The surface that the binder covered was rich in arginine and lysine, with small nonpolar patches and exposed backbone among the charges. It belonged to a helix-turn-helix domain protein from Desulfovibrionaceae, and the binder, a 91-residue miniprotein, met it with its first and third helices. All structures and effects on binding described here were computed rather than measured.

Target sequence: MARRVKLAREEIERIRRLKTWLAMRGLSQRDLADALEIHPSMITRIFKGQRKPGERIRQLVELGVPPHLLPPPGTRGPGRPAKNRN

Starting binder: MSKKELKKLEEEFQQDFYKFVLLLEANFESLVSIMKNEGEEAVKKIMKKMAKKARKKLKKKFGKDLDKKADRIEDFADEFFDTVKDLADAQ

Predicted complex (target, then binder):
């Protein structure tokens, strides 16, 4: 049984402002999921900061979502940590 | 009805929707307090009444042509309720 993770107040207010921004533009989370070709549950997780995929967050910024309303990417910069080589 | 009249009606819808959004935002902290003190059903009752009133005004004014846009009222209210609940749970 999964419990709901409590969020800090600042993150809840960020999410509220993000939802308001979408609503004012007539956009839904499903509209964004469709545009990125991902499952709607992934958009919800990104909004809440439970997933921080840098590429998807960049795509959202390119669609016009203000960067300060999105969580920071999980990995810094364009590169990823070096993979273990065989 | 002319295409220009439809565009003006759509602009009026957007203004009324914006007023609804601002009304909810102005009451955010109060709704959080009510949820903590009186429970989830008290907040649902308040927000349902606000959304129903806003929706009724928009449907009466615009009829079926904007019925789909009127659903945005309830959709936004649901999303806003989630943030009220999240903050109440965090405090």
């Amino acid at each position: 049984m999964a419990r709901r993770v409590k969020l800090a107040r600042e993150e809840i207010e960020r999410i509220r402002r993000l939802k308001t921004w979408l609503a004012m533009r007539g956009l839904s989370q499903r509209d964004l999921a469709d545009a990125l070709e991902i499952h709607p549950s992934m958009i919800t997780r990104i909004f809440k900061g439970q997933r921080k995929p840098g590429e998807r967050i960049r795509q959202l910024v390119e669609l016009g979502v203000p960067p300060h309303l999105l969580p920071p990417p999980g990995t810094r910069g364009p590169g990823r940590p070096a993979k273990n080589r065989n | 009805m002319s295409k220009k009249e439809l565009k003006k009606l759509e602009e009026e819808f957007q203004q009324d929707f914006y007023k609804f959004v601002l009304l909810l935002e102005a009451n955010f902290e109060s709704l959080v307090s009510i949820m903590k003190n009186e429970g989830e059903e008290a907040v649902k009752k308040i927000m349902k009444k606000m959304a129903k009133k806003a929706r009724k005004k928009l449907k009466k004014k615009f009829g079926k042509d904007l019925d789909k846009k009127a659903d945005r009222i309830e959709d936004f209210a649901d999303e806003f309720f989630d943030t009220v609940k999240d903050l109440a749970d965090a405090q």

The first design carried F28W, E29R, E79A and F80K, and the predicted call was far worse binding than the start. No reliable pose emerged. Originally, the binder's Glu29 and Glu79 had paired with target Arg9 and Lys19, while Phe28 and Phe80 lay against target Arg16. Removing acids and adding bases probably suited this positive surface poorly.

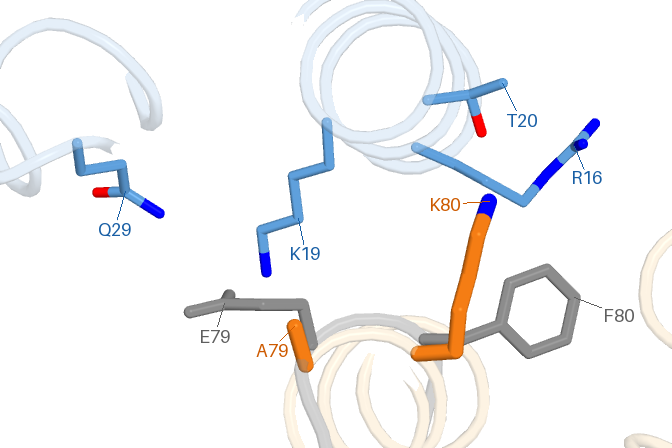
E79A and F80K overlaid on the earlier pose near target Arg16, Lys19 and Gln29, with old side chains gray, new ones orange and target residues blue. Each close-up shows one of several predicted models, with close polar atoms joined by dashes; a bond that most other predictions lack is treated as absent in the text.

With E25Q, S33N, K85L and L87M, predicted binding moved upward. Leu85 rested against target Arg4, where lysine had brought a like charge, and Met87 extended the old contact with target Arg9 and Ile12 to Glu13. Gln25 traded a salt bridge to target Arg16 for a hydrogen bond, Asn33 made no steady contact, and Glu29 lost its pairing with target Arg9. Relief of repulsion may have contributed. This design became the running best.

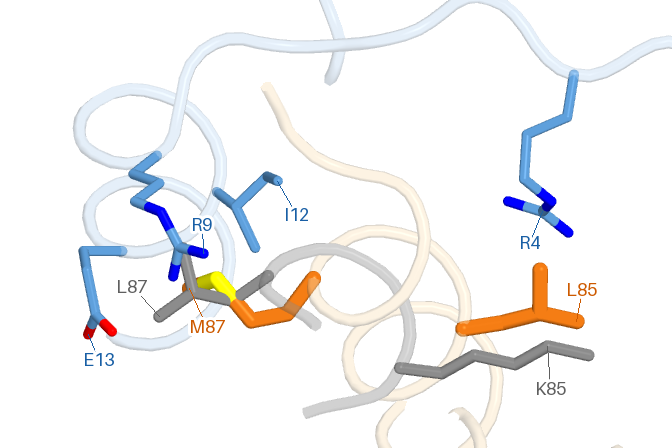
L87M and K85L beside target Arg4, Arg9, Ile12 and Glu13.

The computed outcome for F28L, K36N and D82W, against the running best, was a large loss. The binder's Asp82 had formed salt bridges with target Arg4, Lys19 and Lys48, a cluster that tryptophan only grazed. Target Arg16 also lost its contacts with binder Gln25 and was scarcely reached by the smaller Leu28.

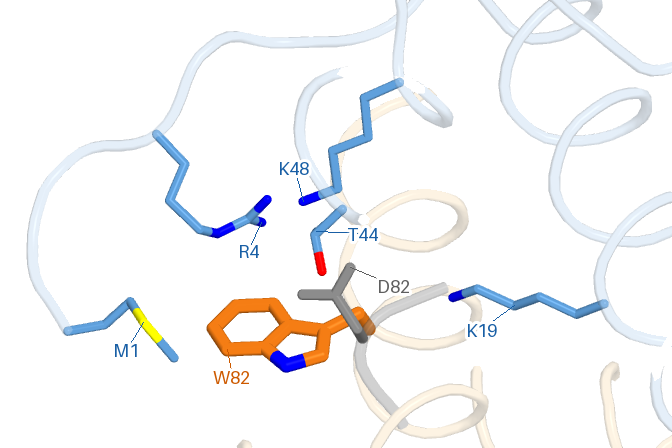
D82W among target Arg4, Lys19, Thr44 and Lys48.

For L23S, D67L, L85K and M87E, predicted binding was down. Lys85 put a positive charge back beside target Arg4, while Glu87 gained a salt bridge to target Arg9 but gave up methionine's contact with Glu13. Binder positions 23 and 67 lay off the interface. The new ion pair apparently did not offset the other changes.

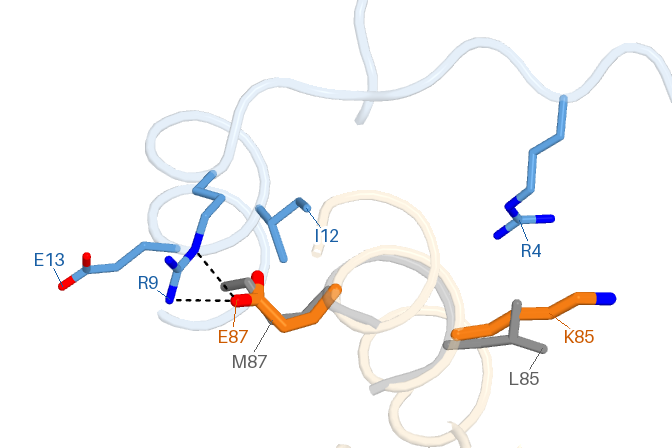
M87E and L85K with target Arg4, Arg9, Ile12 and Glu13.

Q14I, R72S, E79S and D82S drew a prediction of far worse binding. The binder's Gln14 and Arg72 had hydrogen-bonded to the target backbone around Ala23, and neither replacement held a contact. Ser79 kept a backbone hydrogen bond to target Lys19 but lost Gln29, and Ser82 could not replace the aspartate's salt bridges.

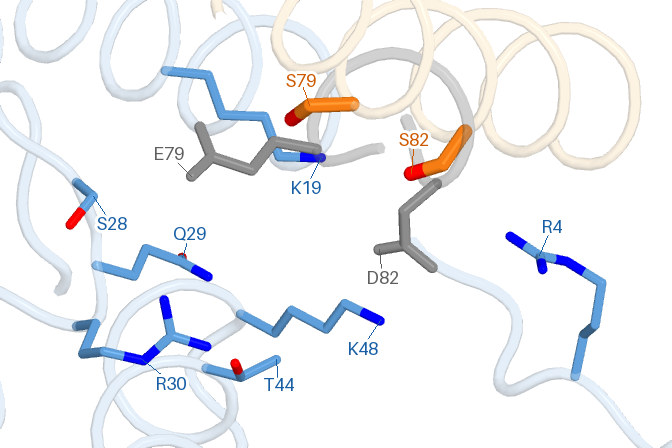
E79S and D82S near target Arg4, Lys19, Gln29 and Lys48.

Under Q14F, R72F, D75V and E79L, modelled binding turned sharply downward, and the binder could not be placed with confidence. The original side chains had supplied hydrogen bonds to the target backbone and, from Asp75, a salt bridge to target Arg30. Nonpolar replacements could offer neither.

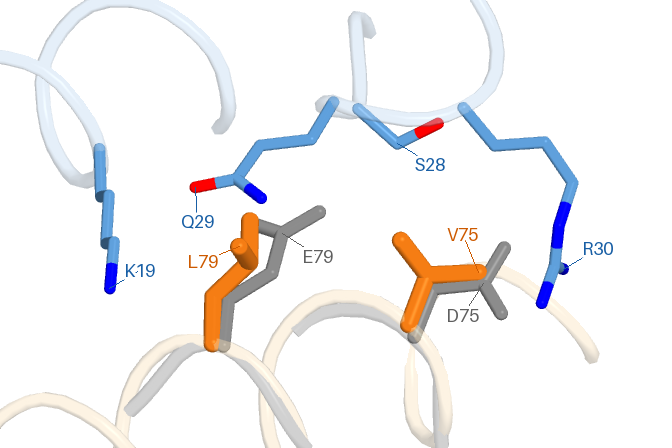
E79L and D75V overlaid on the earlier pose near target Lys19, Gln29 and Arg30.

Compared with the running best, Y18M, M35A and D89A gave a predicted gain. Tyr18 had touched target Met24, whereas the flexible Met18 lay against Ala23 as well, perhaps fitting this nonpolar patch more closely. Binder position 89 shifted its contact from target Lys6 to Arg4, and position 35 stayed off the interface. All three substitutions were carried forward.

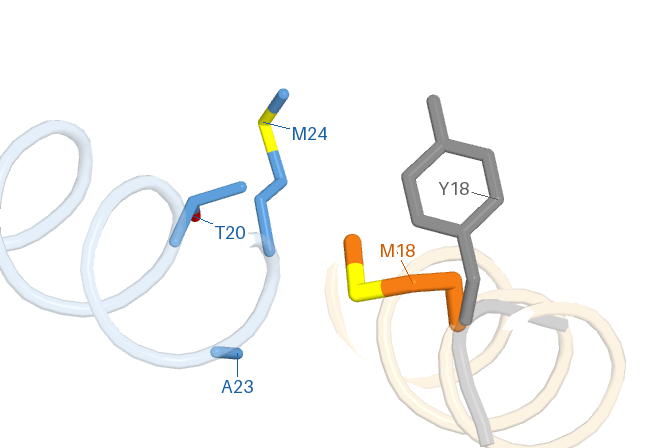
Y18M beside target Thr20, Ala23 and Met24.

The call for M18L, R72Q and D82S was that predicted binding fell steeply. Leu18 kept target Met24 but lost Ala23, and Gln72 no longer reached target Gly26. Ser82 gave up the salt bridges to target Arg4, Lys19 and Lys48, plausibly the greatest cost, although it was not tested alone.

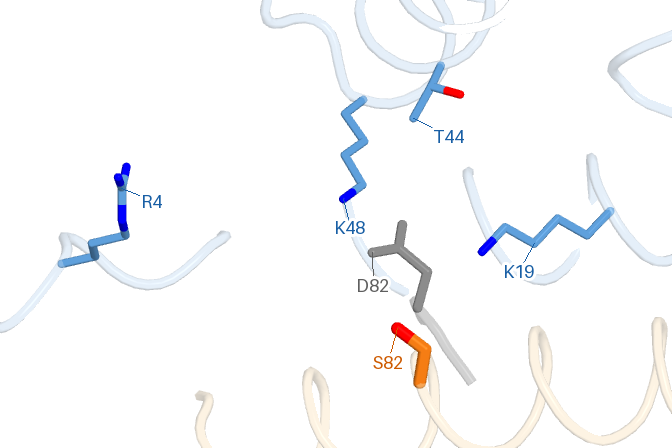
D82S among target Arg4, Lys19, Thr44 and Lys48.

M18F, F76Y, T83D and A89D were predicted to make no real difference. Phe18 added contact with target Thr20, and Asp83 replaced a hydrogen bond to target Lys19 with a salt bridge. Meanwhile Tyr76 lost touch with that lysine and Asp89 only brushed target Arg4 and Lys6. Gains and losses may have cancelled, and the running best stood.

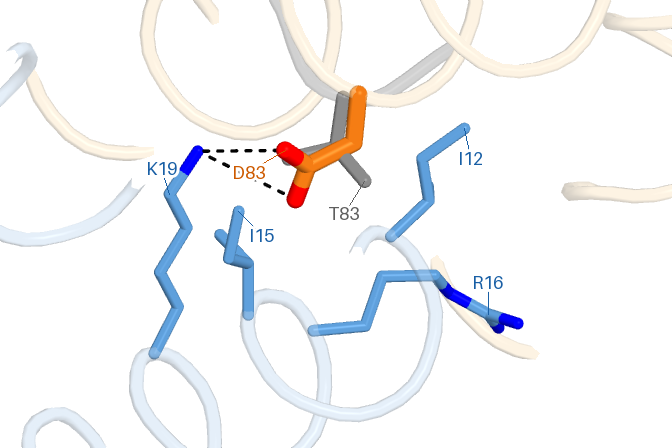
T83D beside target Ile12, Ile15, Arg16 and Lys19.

For D82N, L85D, D86S and Q91E, the computed direction was steeply downward, with no dependable pose. The binder's Asp82 and Asp86 had both paired with target Arg4 and Lys48. The new acids at 85 and 91 preserved the net charge, which suggested that the placement of charge mattered more than its total.

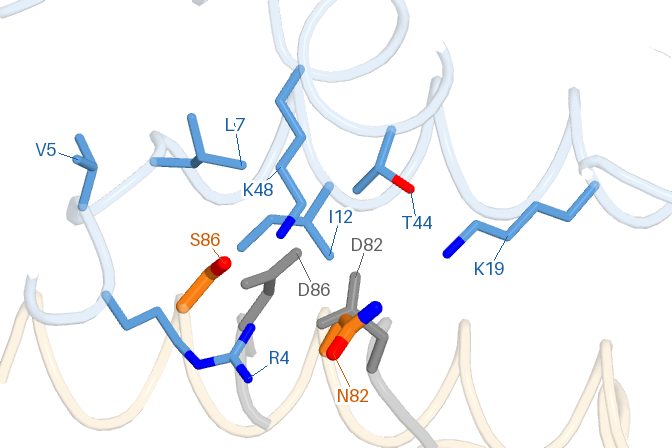
D86S and D82N overlaid on the earlier pose near target Arg4, Ile12, Lys19 and Lys48.

The predicted outcome for Q25Y, D75E and A89L was a loss relative to the running best. Tyr25 leaned on target Arg16 but forfeited glutamine's hydrogen bonds to Arg16 and Thr20. Those bonds may have been worth more than the new salt bridge from Glu75 to target Arg30 and the added contact of Leu89 with target Lys6.

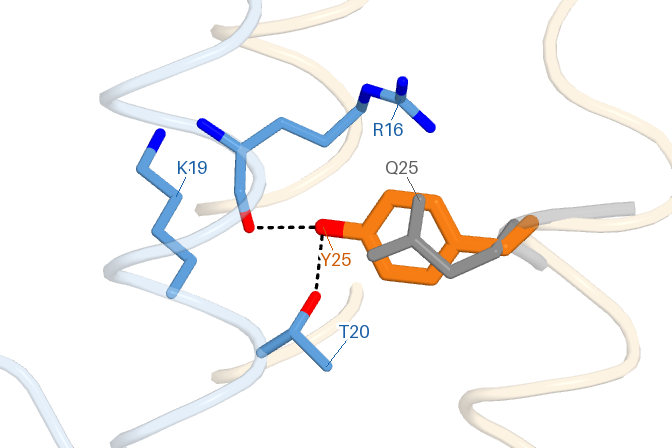
Q25Y beside target Arg16, Lys19 and Thr20.

With Q14M, M18Y, L85K and M87E, expected binding was far down. Met14 could not make glutamine's hydrogen bonds to the backbone of target Ala23 and Met24, and Tyr18 lost Ala23. Lys85 again faced target Arg4, and Glu87 again paired with target Arg9. The fall exceeded that of the earlier design containing this pair, possibly because of the changes at 14 and 18.

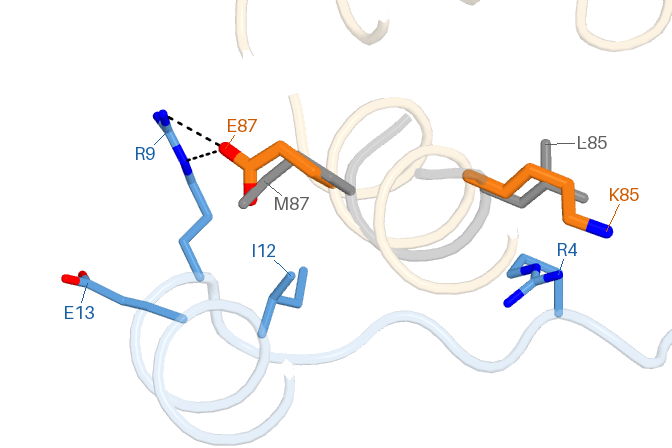
M87E and L85K near target Arg4, Arg9, Ile12 and Glu13.

For F17L, F28L, R72E and L85K, the computed call was far worse, and the binding geometry was left uncertain. The binder's Phe17, Phe28 and Arg72 had rested on target Ala23, Arg16 and Gly26, respectively. Smaller side chains, a reversed charge and a lysine near target Arg4 could each have done harm.

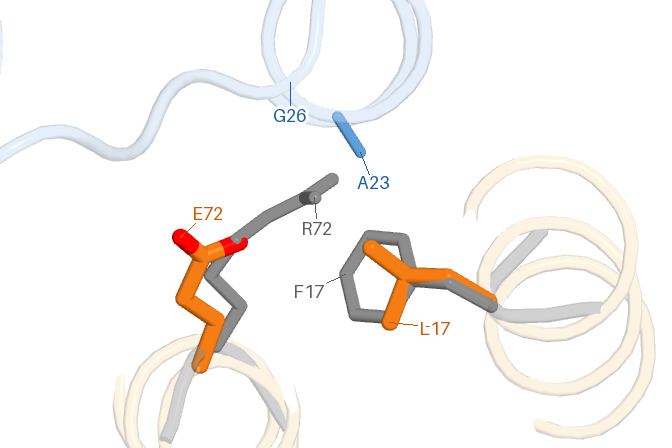
R72E and F17L overlaid on the earlier pose near target Ala23 and Gly26.

Q25M, E79K, L85F and D86V sent predicted binding sharply downward, without a trustworthy pose to inspect. Methionine lacked the amide with which Gln25 had bonded to target Arg16 and Thr20. Lys79 would have brought a positive charge toward target Lys19, and Val86 removed an acidic partner of target Arg4 and Lys48.

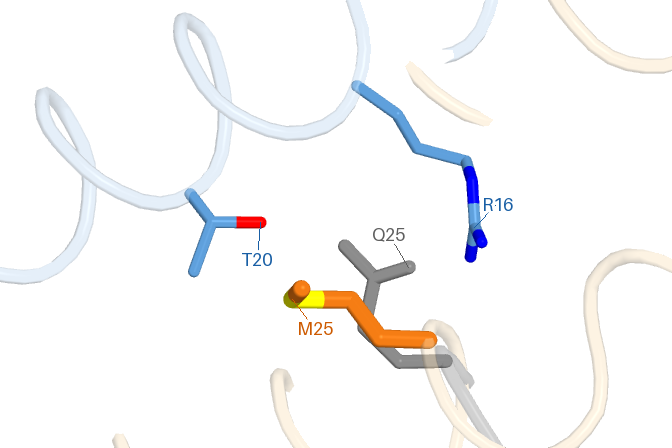
Q25M overlaid on the earlier pose near target Arg16 and Thr20.

Set against the running best, D75N, D86S and A90N produced a large predicted loss. Ser86 still touched target Ile12 but lost the salt bridges to Arg4 and Lys48, while Asn90 gained a hydrogen bond to the backbone of target Leu7. Since Asp75 had only skimmed the target in the running best, the missing charge at 86 seemed the likelier cause.

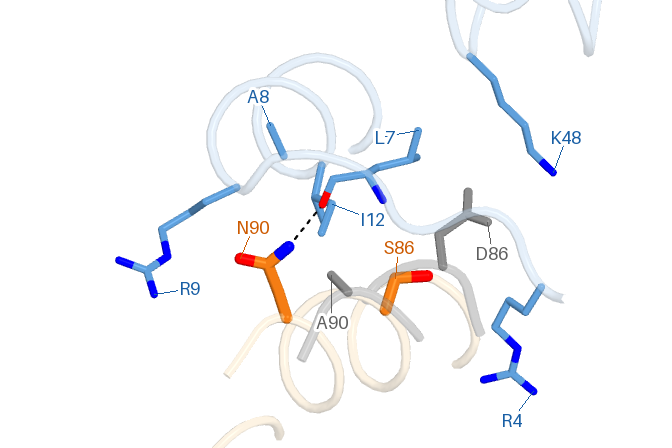
D86S and A90N near target Arg4, Leu7, Ile12 and Lys48.

On I73A, F76Y, F80L and F81Y, the call was that predicted binding rose. Tyr76 lay against target Lys19 and Ala23 as phenylalanine had, Leu80 just grazed that lysine, and binder positions 73 and 81 made no steady contact. Gln25 gained a backbone hydrogen bond to target Arg16, but the contacts did little to explain the result. This design became the running best.

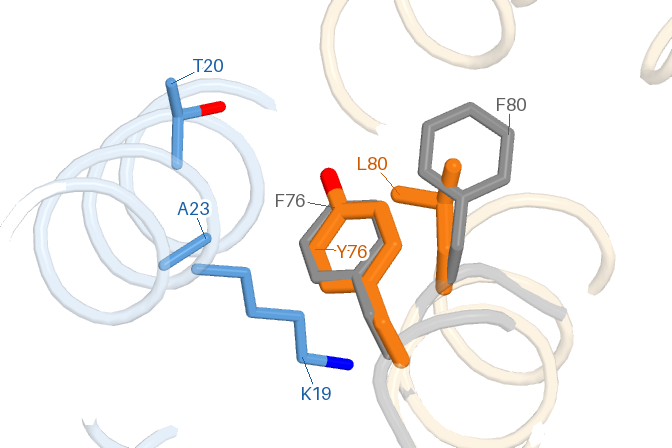
F76Y and F80L beside target Lys19, Thr20 and Ala23.

M18Y, V21W, E79Q and D86Q were predicted to bind far worse, and no convincing complex formed. Glu79 had hydrogen-bonded to the backbone of target Gln29, and Asp86 had paired with target Arg4 and Lys48. Glutamines retained polarity without charge, which may have been insufficient, and Trp21 may have crowded target Ala23 where valine had fitted.

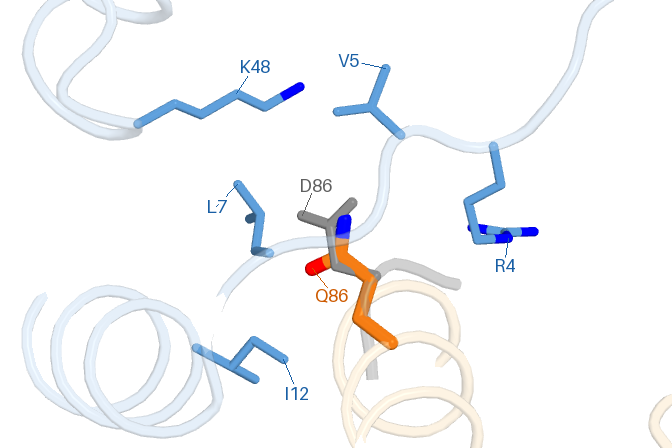
D86Q near target Arg4, Leu7, Ile12 and Lys48.

The best design overall was therefore the sixteenth, predicted to bind far better than the start. It had accumulated Y18M, E25Q, S33N, M35A, I73A, F76Y, F80L, F81Y, K85L, L87M and D89A.

Final binder: MSKKELKKLEEEFQQDFMKFVLLLQANFESLVNIAKNEGEEAVKKIMKKMAKKARKKLKKKFGKDLDKKADRAEDYADELYDTVLDMAAAQ

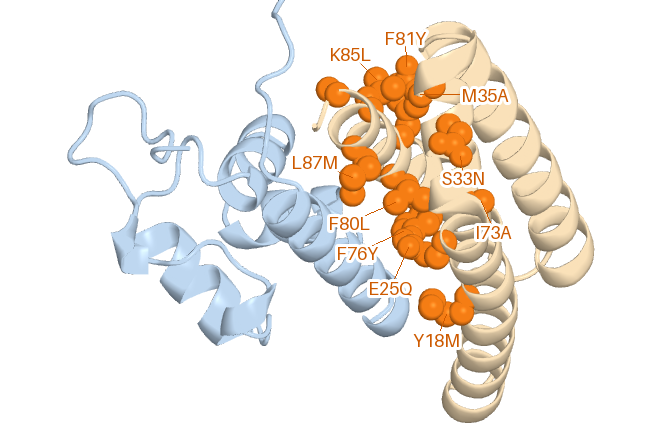
The final complex, with the target pale blue, the binder pale orange and side chains that differ from the start as orange spheres.

The predictions favored, above all, acids at binder positions 79, 82 and 86 along the third helix. Glu79 met target Lys19 and Gln29, while Asp82 and Asp86 paired with target Arg4 and Lys48. Every design that replaced one of them fared far worse, as did every design that replaced the binder's Gln14, Phe28 or Arg72, although substitutions always came in groups and individual credit remained an inference.

Around those acids, the favored binder offered hydrogen bonds from Gln14 and Arg72 to the target backbone, and from Gln25 to target Arg16 and Thr20. Its Phe17, Met18, Val21 and Tyr76 covered the patch at target Ala23 and Met24, while the nonpolar Phe28, Leu85 and Met87 lay along target Arg16, Arg4 and Arg9, respectively. The predictions argued against adding lysines opposite this basic surface, exchanging hydrogen-bonding side chains for hydrophobic ones, and neutralizing the central acids, even when their charge was restored elsewhere.